Binder design against a Subtercola flagellar biosynthesis protein

A loop tryptophan marked this site on a flagellar biosynthesis protein from Subtercola. Around it lay hydrophobic side chains, several arginines, a strand edge and the start of the chain. The target sequence may represent just one domain.

Target: MTLSALRSDALAATPNGFELRLGLPWIRSMPLSSVGELALTLDDTPVAVDITVGDRCVAPDHLADEPGWWFIQDRLVLAGHEHPLPGEHDVEVRFTLMVPYLQGGPGAPLALPFRIAGTLTPDAAAGVPTVSRDVA

Starting minibinder, 79 residues: SNILKGIYKLFMRFYKEEEGEDGEIDEEIYKKEFKKFLEDLADNLDEGIKFVFKEEDGDMIVRAYDSKGNLLNELILPN

This is the structural model for those sequences.
């Protein structure tokens, strides 16, 4: 099993900045409310992002209020206002995933601190076809 | 905190559901896939958790260490 959280086509330039599509690096679909402390660094600089959920923009600290799911095949859409220059960019996504059905300690569920990093070119062509959809 | 055992149980349920087969399954394939899964997981985690794999008398021994080298957990997968 291979967990591919950042495909080669994950980074896209948009009229208002950029989007980054993030796959769930876990073996089960998880509630959006399980995602905490989501943060993006672009070229070693922290950048502000919102999560696009269907027609809505959700701030990272408001994911805890979302009733929906991050399905294992789907991509979480992070949207920011920075306009990426052509060429390669270093991206780093950090978040905590709460896994309530696993114990992380006495009386506490497991919290997995993810750090997902990659070098991406905006609007790169997809290498392998995918049926992934955006989280909605 | 038996994190490795919990993760292994989740992995085995997921793997069996994905195959949809009722027959006997090659344990070497499952052990290899579990090893690859843990390596991929470790690459995506912020904390420097390291998984070490050792084969002993047909058993696969998995040990998890923190960034300071302390043993956190051990799992033995018998042959």
């Amino acid at each position: 099993m291979t967990l591919s959280a950042l495909r080669s086509d994950a980074l896209a330039a948009t009229p208002n900045g950029f989007e980054l599509r993030l796959g769930l690096p876990w073996i089960r679909s998880m509630p959006l409310s399980s995602v905490g402390e989501l943060a993006l660094t672009l070229d070693d600089t922290p950048v502000a992002v919102d999560i696009t959920v269907g027609d809505r923009c959700v701030a990272p600290d408001h994911l805890a209020d979302e009733p929906g799911w991050w399905f294992i095949q789907d991509r979480l859409v992070l949207a920011g206002h920075e306009h990426p220059l052509p060429g390669e960019h270093d991206v780093e996504v950090r978040f905590t995933l709460m896994v309530p059905y696993l114990q992380g300690g006495p009386g506490a569920p497991l919290a997995l601190p993810f750090r997902i990093a990659g070098t991406l070119t905006p609007d790169a062509a997809a290498g392998v076809p995918t049926v992934s959809r955006d989280v909605a | 905190s038996n994190i490795l055992k919990g993760i292994y149980k989740l992995f085995m349920r997921f793997y069996k559901e994905e195959e949809g087969e009722d027959g006997e399954i090659d344990e070497e394939i499952y052990k290899k896939e579990f090893k690859k899964f843990l390596e991929d997981l470790a690459d995506n985690l912020d904390e420097g958790i390291k998984f070490v794999f050792k084969e002993e008398d047909g058993d696969m021994i998995v040990r998890a260490y923190d960034s300071k080298g302390n043993l956190l957990n051990e799992l033995i997968l018998p042959n």

All structures and outcomes came from prediction rather than measurement, and real binding may differ. The binder met the site with two helices and the loop following helix 2. Each mutant was compared with the template, the best design up to that point.

1. The first mutant combined G6Q and D46G. Binder G6, in helix 1, had grazed target L102, while loop residue D46 had formed a salt bridge with target R94, hydrogen-bonded backbone to backbone with P113, and packed against P113 and R115. Computed binding was essentially unchanged, and the template stayed. G46 only brushed R115, but Q6 packed on L102 and hydrogen-bonded to the Q103 backbone, so gain and loss may have cancelled.

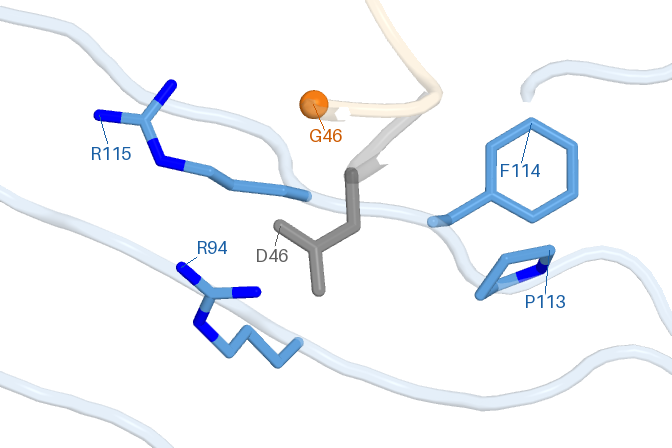
D46G near target R94, P113, F114 and R115, with the old side chain gray, the new one orange and target residues blue. Each close-up shows one of several predicted models, with close polar atoms joined by dashes; the text counts only contacts that most of the models share.

2. I3L, at the helix 1 residue resting on target L110, was paired with D46N, at the partner of target R94. The mutant was less likely to bind, by the model, and was dropped. It had no reliable pose. Lost charge pairing could have contributed, but glycine had been tolerated at 46 alongside G6Q, so the cause stayed open.

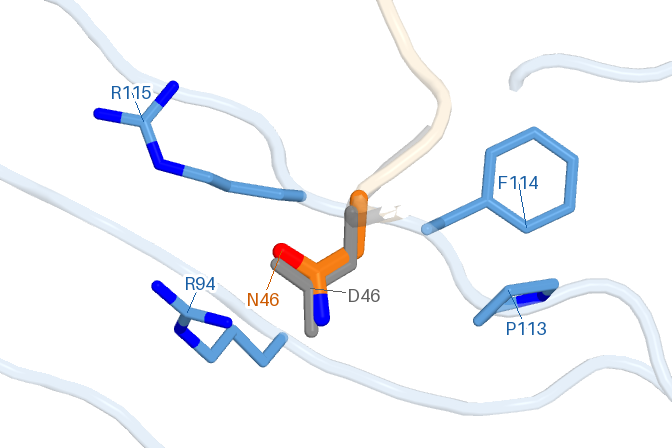
D46N with target R94, P113, F114 and R115.

3. L41N replaced a helix 2 leucine that packed against target W26 and F114. Computed binding fell sharply, and the mutant was discarded. The model could not place it with confidence. A polar amide was probably a poor substitute for hydrocarbon against these aromatic rings.

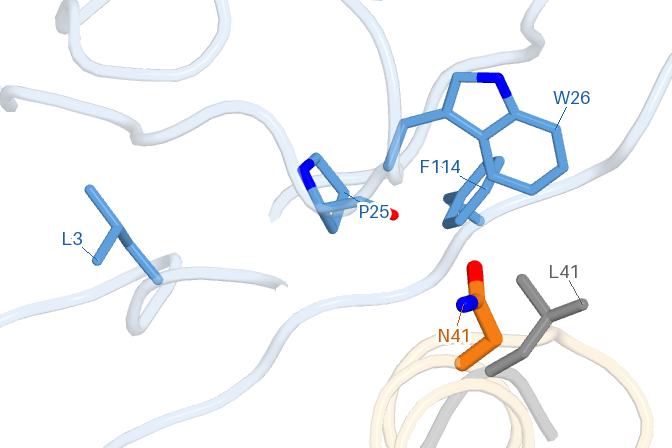
L41N with target L3, P25, W26 and F114.

4. R13E reversed the charge of a helix 1 arginine lying close to target R28. This was predicted to strengthen binding, and the mutant became the template. E13 barely reached R28, so relief of repulsion was a likelier reason than a new bond. Binder F14 also gained contact with target I72, and binder L45 with target P113.

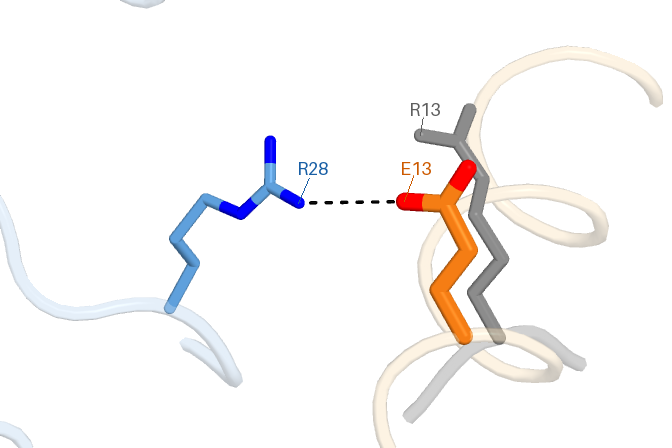
R13E with target R28.

5. E13Q neutralized the glutamate near target R28, and N44L replaced a helix 2 asparagine that touched target P25, F114 and I116 and shared a backbone hydrogen bond with R115. The pair was expected to hurt badly and was not kept. No dependable pose emerged. Leucine may have fitted poorly at the strand edge, though the replacements were not tested separately.

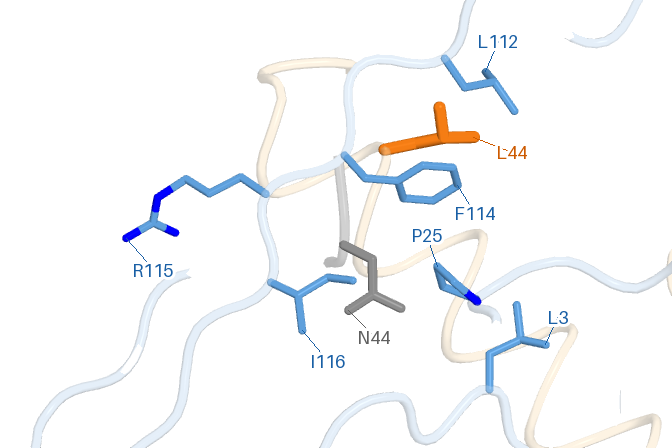
N44L, laid onto the earlier design's pose, with target P25, F114, R115 and I116.

6. F14E changed a helix 1 phenylalanine that packed on target M1, I27 and I72. Computed binding held level, and the template stood. E14 formed a salt bridge with target R28, while binder D40 lost a hydrogen bond to the target L3 backbone. The charge pair seemed roughly to repay what was lost.

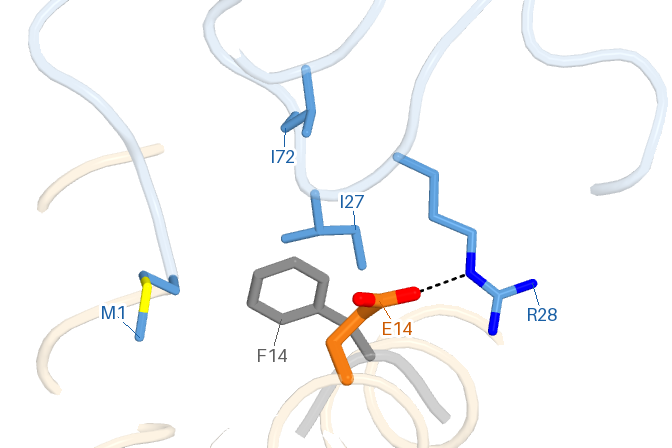
F14E with target M1, I27, R28 and I72.

7. L41I substituted an isomer for the leucine against target W26 and F114. By the model, the mutant was far less likely to bind, and it was set aside. Its pose was uncertain. Isoleucine is equally hydrophobic but branches nearer the backbone, which suggested that shape mattered here as well as polarity.

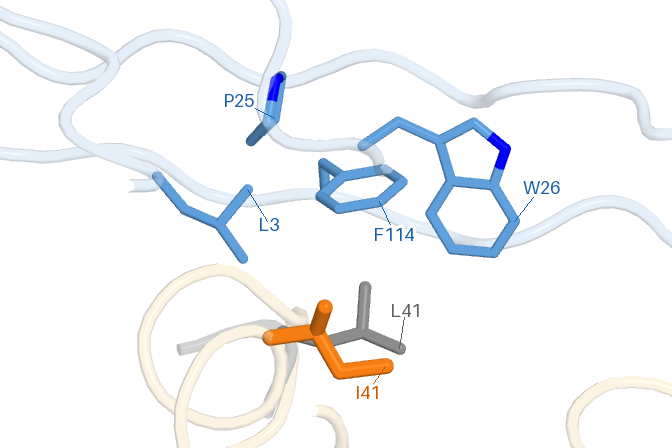
L41I with target L3, P25, W26 and F114.

8. D40R altered a helix 2 aspartate that packed on target L3 and hydrogen-bonded to its backbone. Predicted binding hardly moved, so the template remained. R40 kept the packing without the bond, and binder E33 lost its hydrogen bond to the target M1 backbone. Neither bond appeared essential.

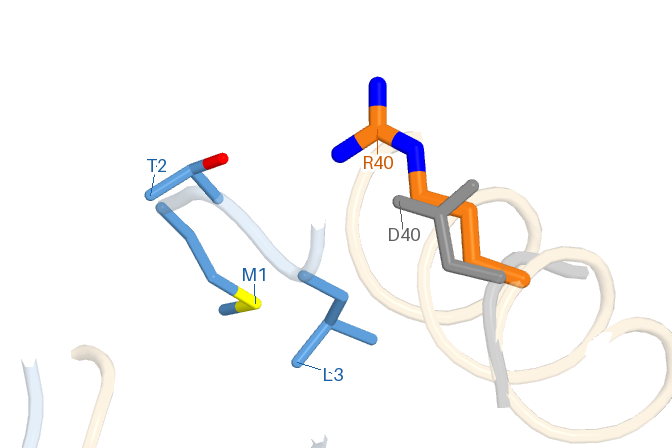
D40R with target M1, T2 and L3.

9. E19F and E47L came together. Binder E19, in helix 1, had no steady target contact, and loop residue E47 only skimmed target P113. Computed binding went up, and both replacements entered the template. L47 packed on P113, while F19 found no steady partner, and binder N44 and L45 lost contact with target P25 and P113, respectively. Leucine plausibly suited the nonpolar proline ring, but its share of the gain was not isolated.

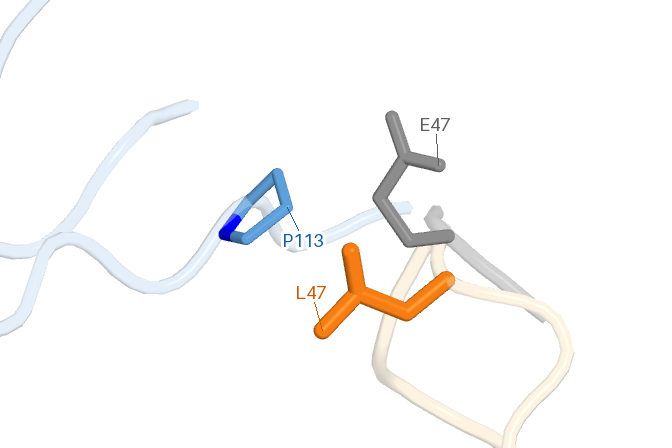
E47L with target P113.

10. L10F enlarged a helix 1 leucine touching target R28, Y101 and L102, and L41S shrank the one against target W26 and F114. The combination was predicted to weaken binding greatly and was rejected. F10 lay across W26, I27, R28, V99 and Y101, whereas S41 scarcely touched W26. Binder F11, F14 and E33 also lost contacts. Given the earlier results at 41, serine was the likelier cause.

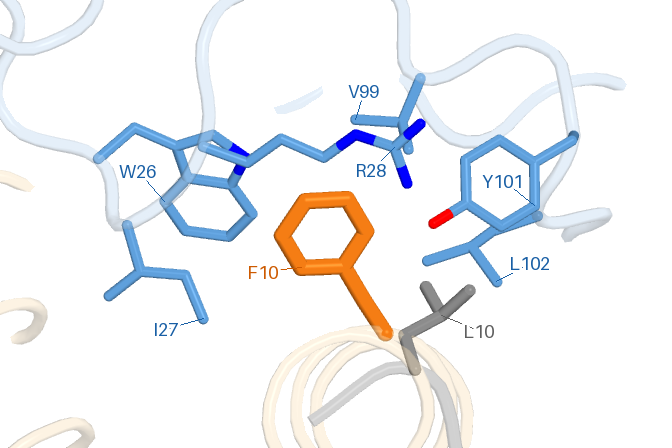
L10F, with the old binder laid onto the new pose, near target W26, I27, R28, V99, Y101 and L102.

11. L45Y replaced the loop leucine that sat on target L112 and F114. This was expected to hurt severely, and the template was retained. No convincing pose was found. The larger ring with its polar hydroxyl probably did not fit the space leucine had filled.

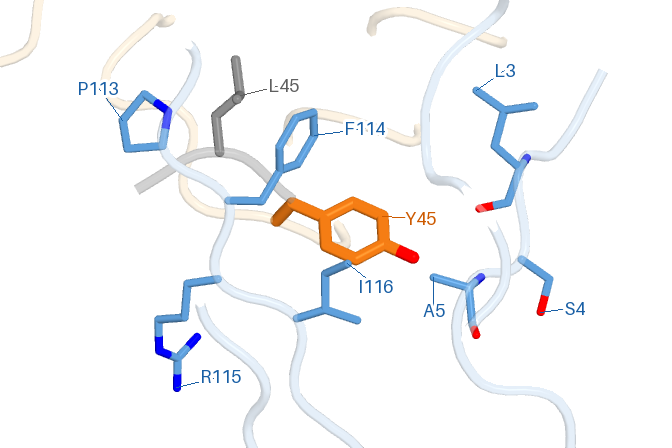
L45Y, laid onto the earlier design's pose, with target L3, P113, F114, R115 and I116.

12. I3V shortened the side chain on target L110, and E13P replaced a glutamate that by now formed a salt bridge with target R28. The model found binding about as likely as before, and neither was adopted. V3 grazed target Q103 and L110, P13 had no steady contact, and binder F11 left target M1. Avoiding a positive charge at 13 thus seemed more important than making the bridge.

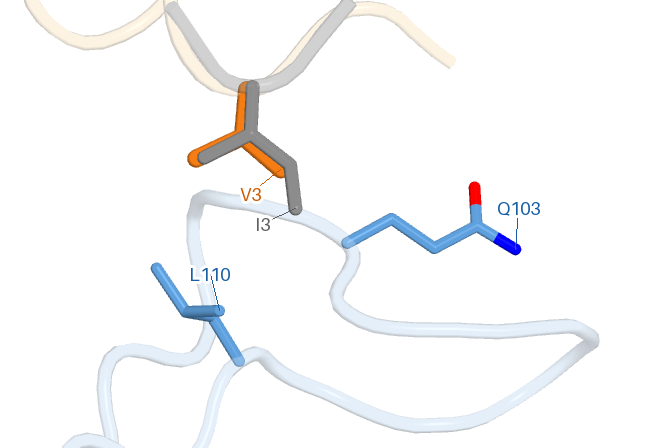
I3V with target Q103 and L110.

13. E33W and F37N both fell in helix 2. Binder E33 had hydrogen-bonded to the target M1 backbone, and F37 had packed on target M1, L3, W26 and I27. Computed binding went down, and the mutant was abandoned. W33 reached I27, N37 touched only M1 and hydrogen-bonded to its backbone, and the contacts of binder L10 and F11 shifted. Losing the phenylalanine's broad hydrophobic coverage may have outweighed these additions.

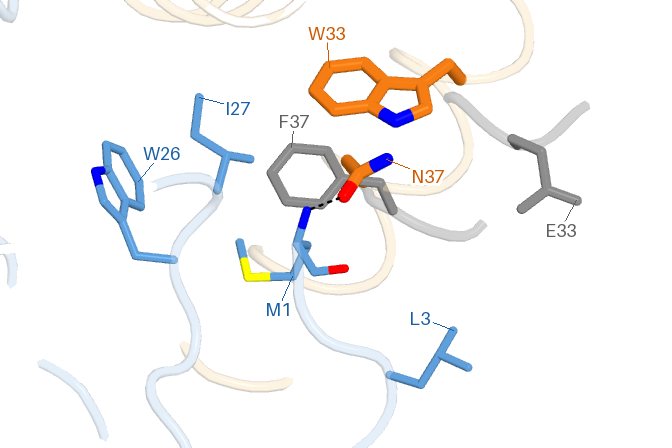
F37N and E33W with target M1, L3, W26 and I27.

14. F14E returned, this time with Y30L. Binder F14 had packed on target M1, I27 and I72, while Y30, in helix 2, had no steady contact. The mutant was more likely to bind, by the model, and became the template. E14 packed on I27 and R28 and formed a salt bridge with R28, and L30 made no steady contact. Since F14E alone had been neutral in an earlier template, the gain may have depended on Y30L or the intervening replacements. The contacts did not settle this.

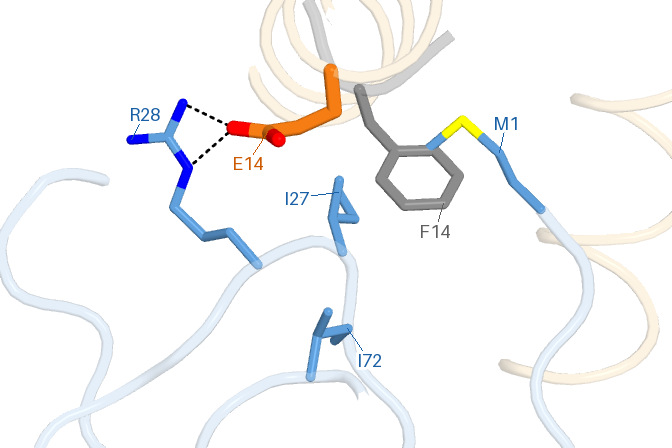
F14E with target M1, I27, R28 and I72.

15. E14P replaced the glutamate against target I27 and R28, and D43G removed a helix 2 side chain that just reached target R115. Together they were predicted to weaken binding and were not carried forward. G43 still brushed R115, but P14 had no steady partner. Lost contacts at 14 were a plausible cause, and both proline and glycine can destabilize helices.

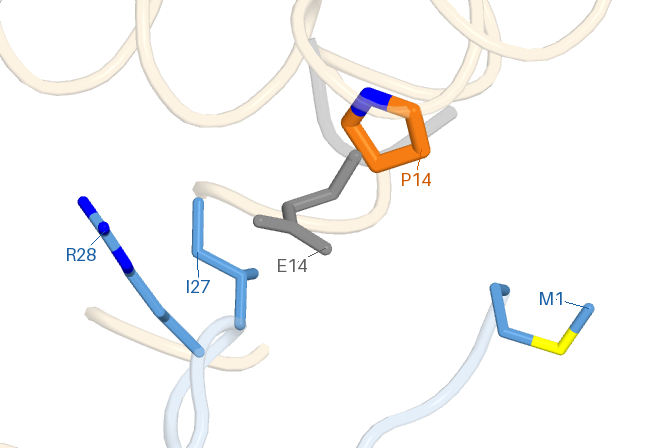
E14P with target M1, I27 and R28.

16. I3F and L47K changed the binder residues packing on target L110 and P113, respectively. Predicted binding declined, leaving the template in place. F3 still lay on L110, but K47 had no steady contact. Binder E14 also lost packing on target I27 and R28, and binder F37 on target W26. Lysine may have suited P113 poorly, although the bulkier F3 could also have shifted the interface.

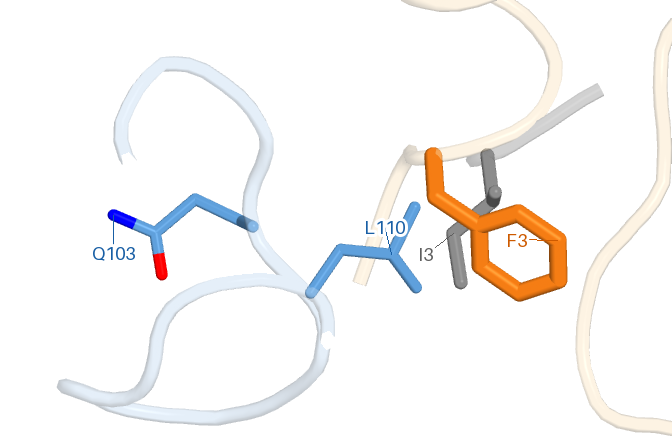
I3F with target Q103 and L110.

17. D40E lengthened a side chain that now only grazed target L3, and D46P replaced the aspartate bonded to target R94 and P113. The pair was expected to hurt and was not retained. E40 lightly touched target T2 and L3, and P46 kept only the packing on R115. Proline lacks both a charge and a backbone amide hydrogen, which could explain the lost bonds, though glycine had also lost them in a mutant with no net predicted cost.

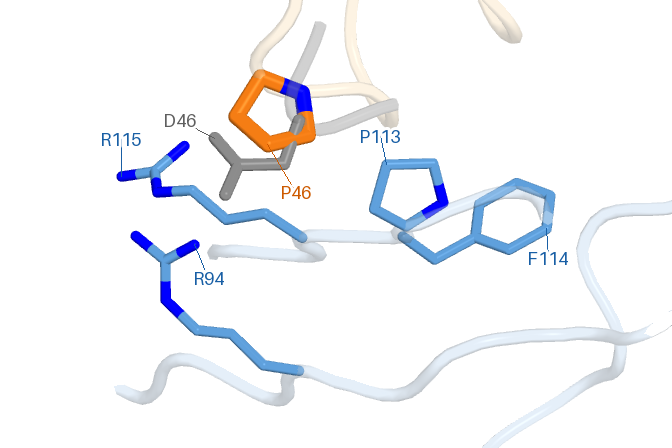
D46P with target R94, P113, F114 and R115.

The best design overall was mutant 14, carrying R13E, F14E, E19F, Y30L and E47L. The model placed it confidently and found it far more likely to bind than the starting design.

Final sequence: SNILKGIYKLFMEEYKEEFGEDGEIDEEILKKEFKKFLEDLADNLDLGIKFVFKEEDGDMIVRAYDSKGNLLNELILPN

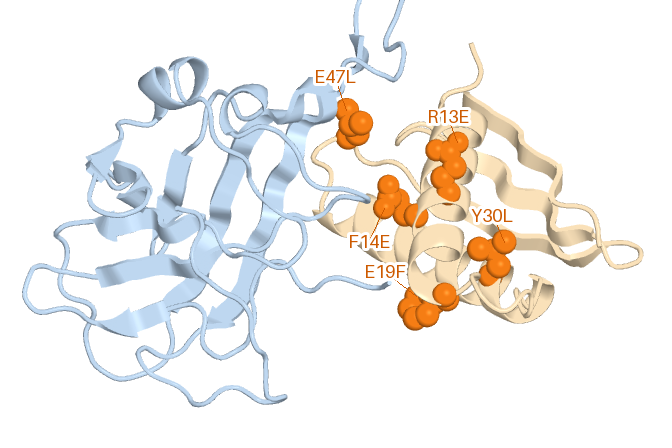
The final complex, with the target pale blue, the binder pale orange and side chains that differ from the start as orange spheres.

The predictions favored a closely fitted hydrophobic center, with binder L41 against target W26 and F114, and binder L45 against target L112 and F114. Polar residues or isoleucine at 41, and tyrosine at 45, were strongly disfavored. With less certainty, because they were tested in pairs, the predictions also favored binder F37 on target W26 and I27, binder L47 on target P113, and binder N44 along the strand edge at target R115.

Near target R28, the model preferred glutamates at binder 13 and 14, with the clearest evidence being against arginine at 13. Binder D46 paired with target R94, though it was not shown to be indispensable. Position 40 tolerated a charge reversal, while mutants with proline at 14 or 46 had weaker computed binding.